Student: What is the target?

Tutor: A putative endonuclease from Tequintavirus, possibly just one domain of it. The binder is a nanobody.

Student: Here are the sequences, numbered sequentially along each chain.

Target: MGKYKEMDYDLFNHYFYYDETSKTSLRWKVNKGRVRKDTVAGTYYSQGYYIVRLNKECYLVHRVVWLLLHGEIDSNLMIDHIDRNKLNNKGDNLRQVTQAENNKNRPSQYKKKVN

Starting nanobody: EVQLLESGGGLVQAGDSLRLSCAASGRTFSTYNMGWFRQAPGKEREFVAAINLIGSGTYYADSVKGRFTISRDNAKNTVYLQMNSLKPEDTAIYYCAASDGNYRRIARGELGDTYWGQGTQVTVSS

Structure prediction before any mutation:
């Protein structure tokens, strides 16, 4: 039903932490496969966002950041960049849109499913 | 690990204001959600206020909403509680807390690993 997959706070809080010194504002909290603790989480995606993969799913880094800072995220609502810089995922640059704002926007067409 | 030290308590009259400070020492202050709790004599410790890592999210107990404001300055490793319009029922020892848990979960008592300060006494006389 929702535009995005539900995101479990405890799962993401286990793997990631918020850090403004990271270019994506996100770092790995633990080692996972080839990924090492404290390294930058997320890579550039062709639609102008950072994404990160966890458990075979792709996630928009700004949605992960929102979840970590606020403890919850509405799977039906977009998280917007206040300064319109899609790569600036600092927490004070993010806002969850209102339902009315969300109803006015059309979903972007991604080449792959991104949550 | 983080070590917490509260200050700013004292004896005031009803209607007065006080500002509590909680200085943190140790690494990674900015990685902790912060909270204030209080305990009056003979009562259980109760939640007062919580703030997320960057100060953009706050939550308050109903009894203090509109009167108390939590804030943080990560550059100074300090969290504050501005207490306005104080009432005798606000009399308590106030504790600063740091937690890896979400600040809303702090309000629900789902604390996980939590570091506590020693407390600072606030006494409000009528």
């Amino acid at each position: 039903m929702g535009k995005y997959k539900e995101m479990d706070y405890d799962l993401f809080n286990h793997y990631f932490y918020y850090d403004e010194t990271s270019k994506t504002s996100l770092r790995w909290k633990v080692n996972k496969g080839r990924v090492r603790k404290d390294t930058v989480a997320g890579t550039y995606y062709s639609q102008g966002y950072y994404i990160v993969r966890l458990n075979k799913e792709c996630y928009l880094v700004h949605r992960v950041v929102w979840l970590l800072l606020h403890g919850e995220i509405d799977s039906n609502l977009m998280i917007d960049h206040i300064d319109r810089n899609k790569l600036n995922n600092k927490g004070d640059n993010l806002r969850q849109v209102t339902q009315a704002e969300n109803n006015k926007n059309r979903p972007s067409q991604y080449k792959k499913k991104v949550n | 690990e983080v070590q917490l030290l509260e200050s700013g308590g004292g004896l005031v009259q009803a209607g007065d204001s006080l500002r509590l400070s909680c200085a943190a020492s140790g690494r990674t202050f900015s990685t902790y959600n912060m909270g204030w709790f209080r305990q009056a004599p003979g009562k259980e410790r109760e939640f007062v206020a919580a703030i997320n890592l960057i100060g953009s999210g706050t939550y308050y107990a109903d009894s203090v909403k509109g009167r108390f404001t939590i804030s943080r300055d990560n550059a100074k490793n300090t969290v504050y509680l501005q207490m306005n319009s104080l009432k005798p029922e606000d009399t308590a020892i106030y504790y600063c807390a740091a937690s890896d848990g979400n600040y809303r979960r702090i309000a629900r008592g789902e604390l996980g690993d939590t570091y506590w300060g020693q407390g600072t006494q606030v006494t409000v006389s009528s």

Where does it sit?

Tutor: CDR2 meets the target's Y18, L69 and G91, while CDR3 lies against Y9, D10, H70, G71 and E72. All structures and effects here come from computer prediction, not measurement.

Student: Does N52M in the nanobody's CDR2 reduce binding?

Tutor: Yes, the predicted drop is large. N52 hydrogen-bonds to the target backbone at L69. Methionine's side chain cannot donate that bond, which may be why the mutant has no reliable docked position.

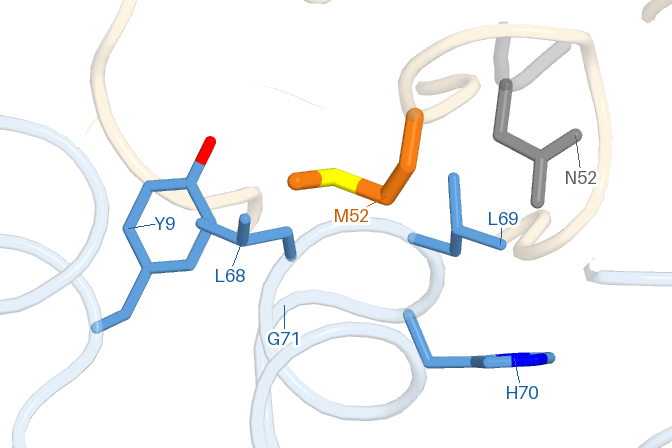
N52M near target L68, L69 and H70, with the old side chain gray, the new one orange and target residues blue. Throughout, dashed lines are the polar contacts of just the one model drawn; a bond that most other predictions lack is treated as absent in the text.

Student: If the current lead acquires I54N, also in CDR2, which way does binding move?

Tutor: Sharply downward, most likely. I54 rests against the target's Y18 and G91. With polar asparagine the complex becomes uncertain, suggesting that this patch needs a hydrophobic partner.

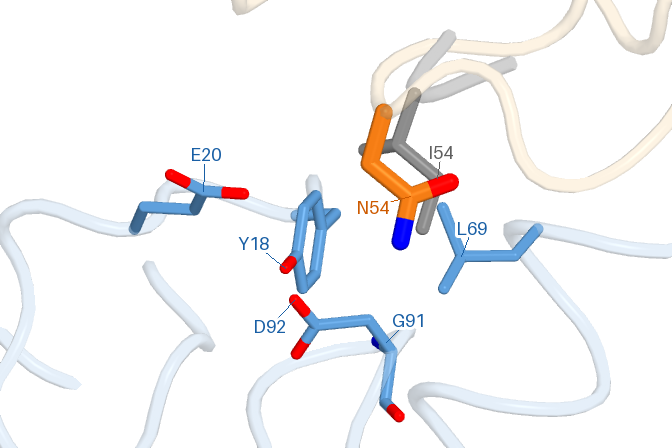
I54N beside target Y18, L69 and G91.

Student: I need something at least as good as the current lead. Does Y103A in CDR3 clear that bar?

Tutor: It is predicted to match it, so the lead stays. Y103 lies against target H70, whereas alanine makes no lasting contact. The ring appears dispensable.

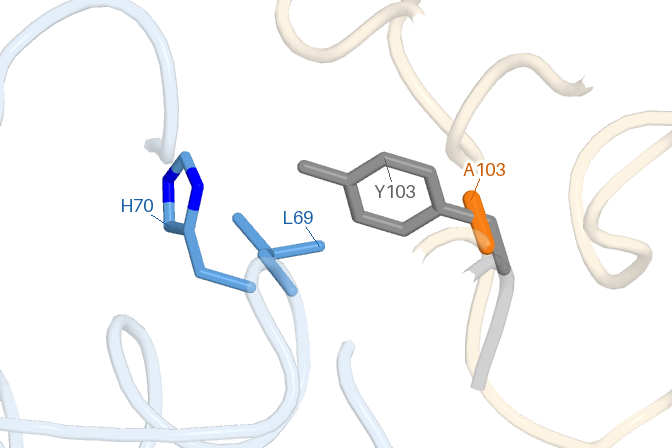
Y103A beside target L69 and H70.

Student: Does N102Y, next door, bring stronger binding?

Tutor: No, predicted binding stays level, and the lead is unchanged. N102 touches the target's Y9 and G71. Tyrosine keeps both, adds H70 and hydrogen-bonds to Y9 through its backbone, but the nanobody's R104 stops packing against target E72. Gains and losses may cancel.

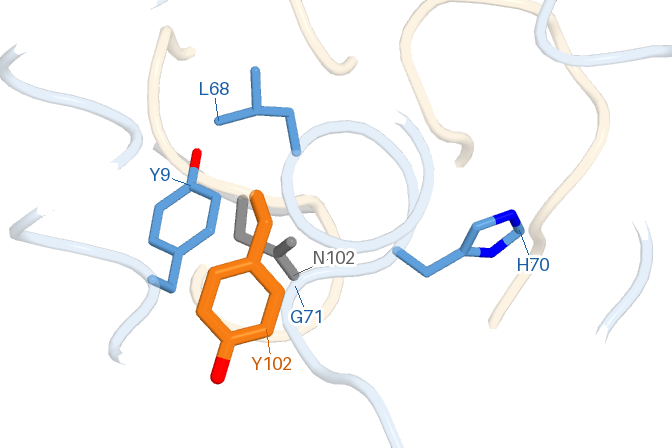
N102Y among target Y9, H70 and G71.

Student: Does N102H reduce binding?

Tutor: Yes, it is predicted to. Asparagine's contacts with target Y9 and G71 give way to an uncertain placement of the nanobody. Since the larger tyrosine fits, bulk alone cannot explain this.

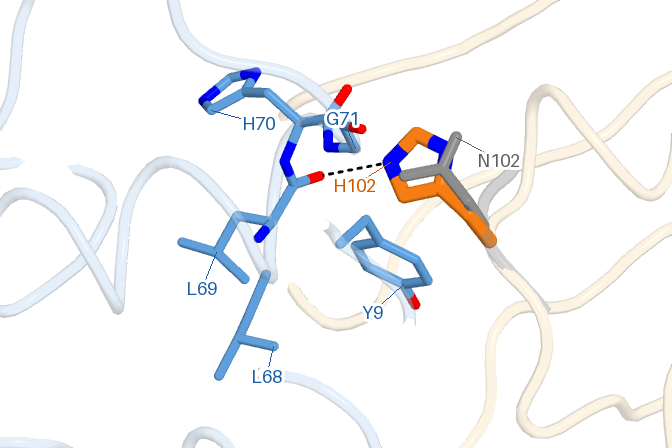
N102H among target Y9, L69 and G71.

Student: Suppose the lead acquires T31R in CDR1. Which way does binding go?

Tutor: Upward, by prediction, and this mutant becomes the current lead. Threonine has no consistent contact, but arginine reaches target Y17, and the nanobody's N102 gains a backbone hydrogen bond to Y9. Arginine's long chain and flat tip suit an aromatic neighbour, plausibly extending the interface.

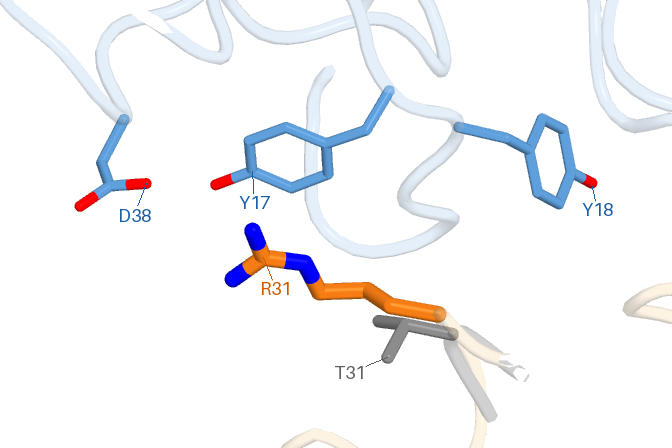
T31R near target Y17, Y18 and D38.

Student: Does N102G at least equal this lead?

Tutor: No, it is predicted to fall short. Glycine keeps the backbone bond to target Y9 but loses the packing on Y9 and G71. The salt bridge from nanobody D100 to target K29 also goes. A well-fitting side chain here may steady the loop.

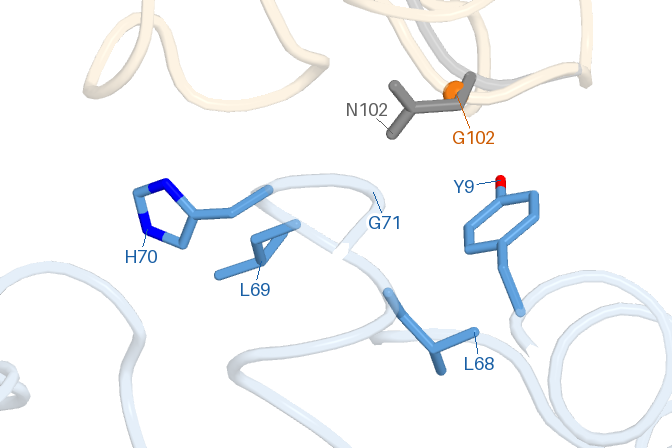
N102G near target Y9 and G71.

Student: Does L53S in CDR2 strengthen binding?

Tutor: No, modelled binding weakens. In the current lead, leucine nestles against the target's Y18 and L69, while serine only grazes L69. A small hydroxyl side chain probably covers this greasy surface poorly.

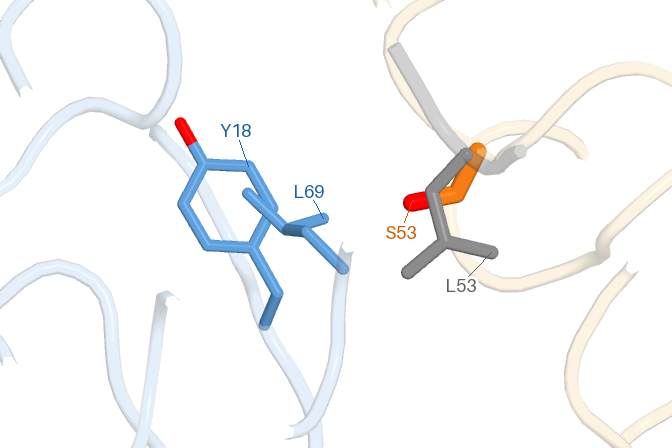
L53S beside target Y18 and L69.

Student: Does R104Y in CDR3 reduce binding?

Tutor: Yes, a drop is expected. Arginine lies against target E72 and forms a salt bridge with it. Tyrosine touches G71 and E72 and hydrogen-bonds to E72, but a neutral hydroxyl seems a poor replacement for the positive charge.

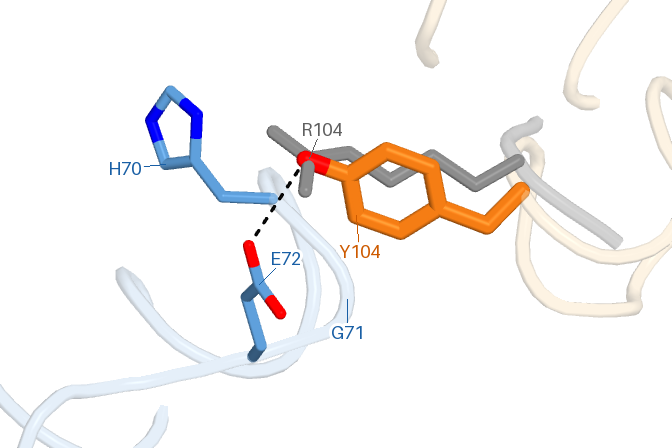
R104Y near target G71 and E72.

Student: Where would I54G take binding?

Tutor: Far downward, in the prediction. Isoleucine now touches the target's Y18, L69 and G91, and with glycine no dependable complex emerges. Like asparagine, glycine removes hydrophobic bulk, so I54 looks like an anchor.

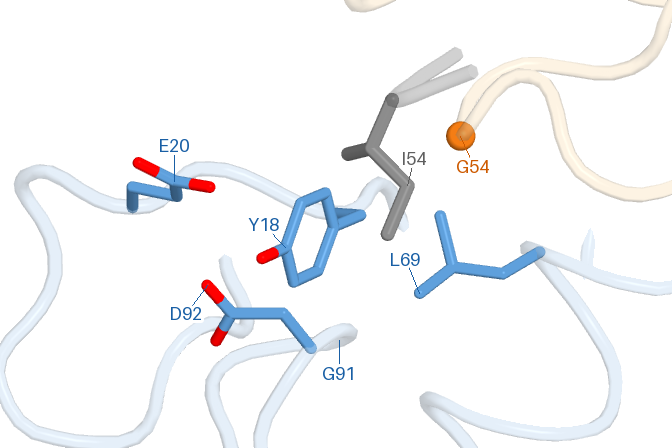
I54G beside target Y18, L69 and G91.

Student: Does Y103E measure up to the current lead?

Tutor: No, its predicted binding is weaker. Glutamate gives up the contact with target H70 and only brushes L69, although nanobody D100 gains a backbone hydrogen bond to Y9. Alanine loses H70 without penalty in the starting design, so the trouble may be negative charge near an already acidic site.

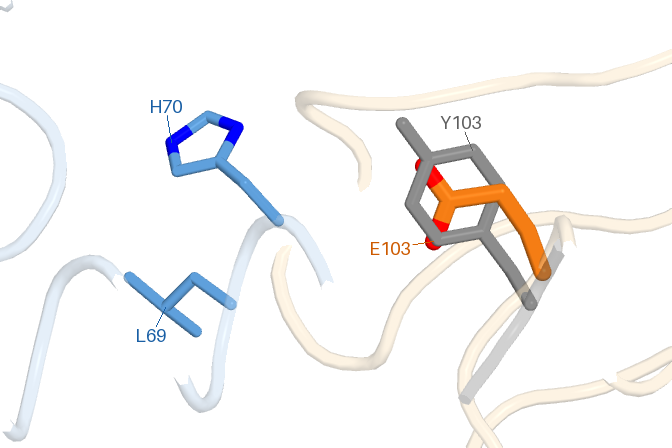
Y103E beside target L69 and H70.

Student: Does L53P bring stronger binding?

Tutor: Yes, much stronger by prediction, and it joins T31R in the current lead. Proline loses leucine's contact with target Y18 but stays against L69, and nanobody N102 gains a hydrogen bond to the L69 backbone. Unlike serine, proline offers a nonpolar ring, and it may also stiffen CDR2 in a useful shape.

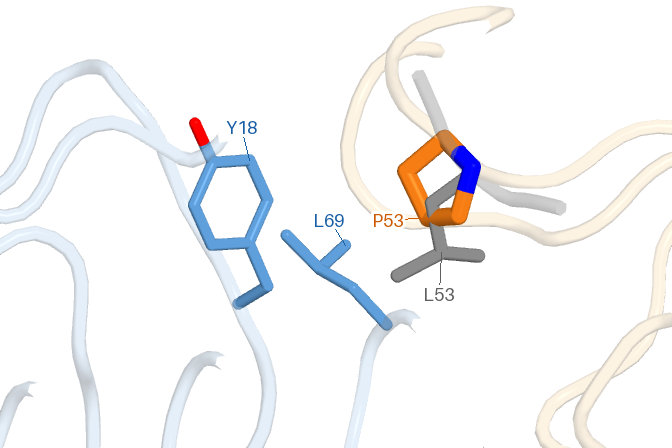
L53P beside target Y18 and L69.

Student: Does G101Q in CDR3 reduce binding?

Tutor: No, it increases predicted binding and is carried into the lead. Glycine only skims the target's Y9 and N13, whereas glutamine hydrogen-bonds to Y9. Its length and amide apparently put a loose contact to use.

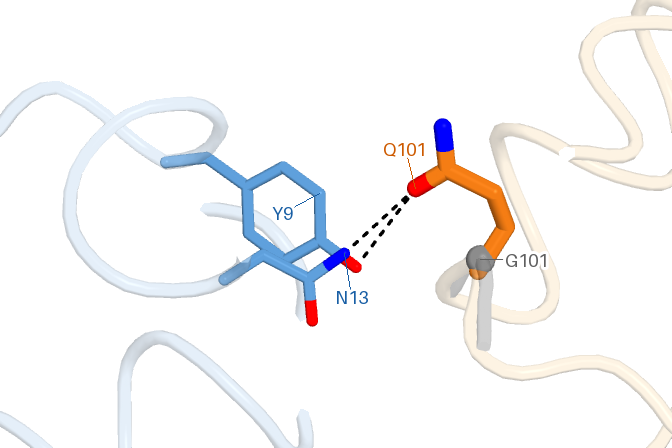
G101Q near target Y9 and N13.

Student: If this lead acquires R104Y, which way does binding move?

Tutor: Steeply downward, most likely. Arginine here pairs with target E72 and hydrogen-bonds to the H70 backbone. Tyrosine merely grazes G71, and nanobody Q101 loses its bond to Y9. The larger penalty suggests that more of the interface now depends on R104.

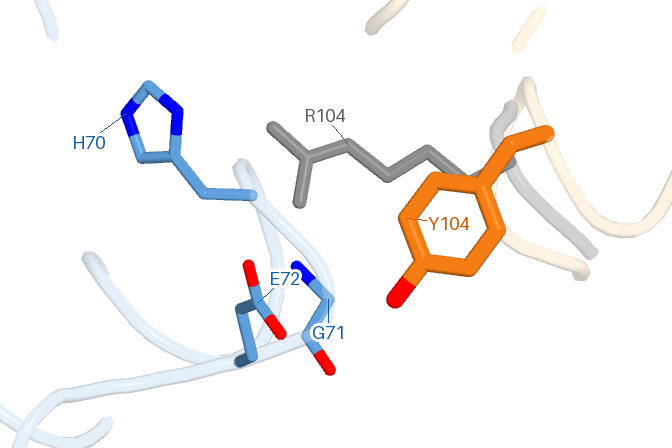
R104Y near target H70, G71 and E72.

Student: Is S56D in CDR2 at least as good as the current lead?

Tutor: It is predicted to be about equal, and the lead stands. Serine and aspartate both make only glancing contact with target H70, so the position seems peripheral. A new hydrogen bond from nanobody S30 to target E20 brings no evident benefit.

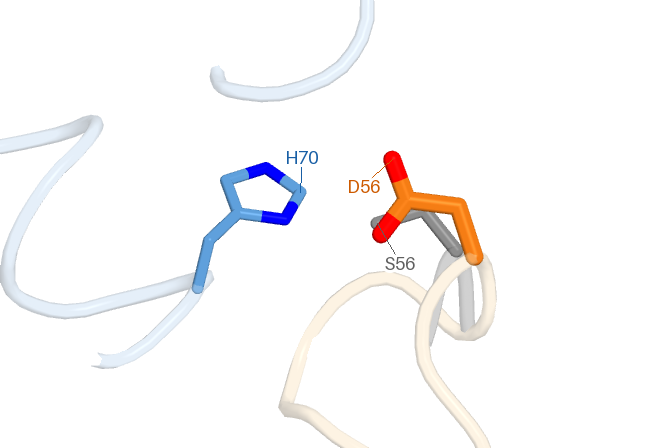
S56D near target H70.

Student: Which design is best overall?

Tutor: The one carrying T31R, L53P and G101Q. It has a confidently modelled interface and is predicted to bind far better than the starting nanobody.

Final sequence: EVQLLESGGGLVQAGDSLRLSCAASGRTFSRYNMGWFRQAPGKEREFVAAINPIGSGTYYADSVKGRFTISRDNAKNTVYLQMNSLKPEDTAIYYCAASDQNYRRIARGELGDTYWGQGTQVTVSS

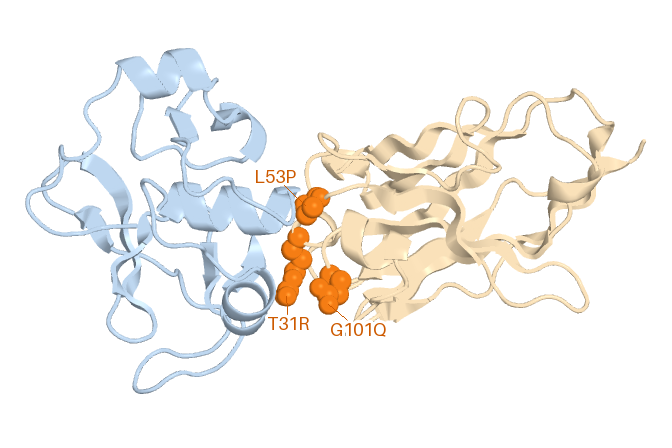
The whole final complex, with the target pale blue, the nanobody pale orange and side chains that differ from the start as orange spheres.

Student: So what does this target want from a binder?

Tutor: In CDR2, the predictions favor N52 for its hydrogen bond to the target's L69 backbone, nonpolar proline at 53 against L69, and hydrophobic I54 against Y18 and G91. In CDR1, they favor arginine at 31, reaching target Y17.

In CDR3, they favor glutamine at 101 bonding to target Y9, and positively charged R104 facing E72. Asparagine at 102 ends up bonding to Y9 and the backbone of L68 and L69, though tyrosine is tolerated there in the starting design. Nanobody R27, D100 and R105 form modelled salt bridges with target D38, K29 and D10 respectively, but no substitution tests them directly.

Position 56 accepts aspartate and 103 accepts alanine, without gain. The predictions argue against methionine at 52, serine at 53, loss of hydrophobic bulk at 54, histidine or glycine at 102, glutamate at 103, and trading the charge at 104 for tyrosine.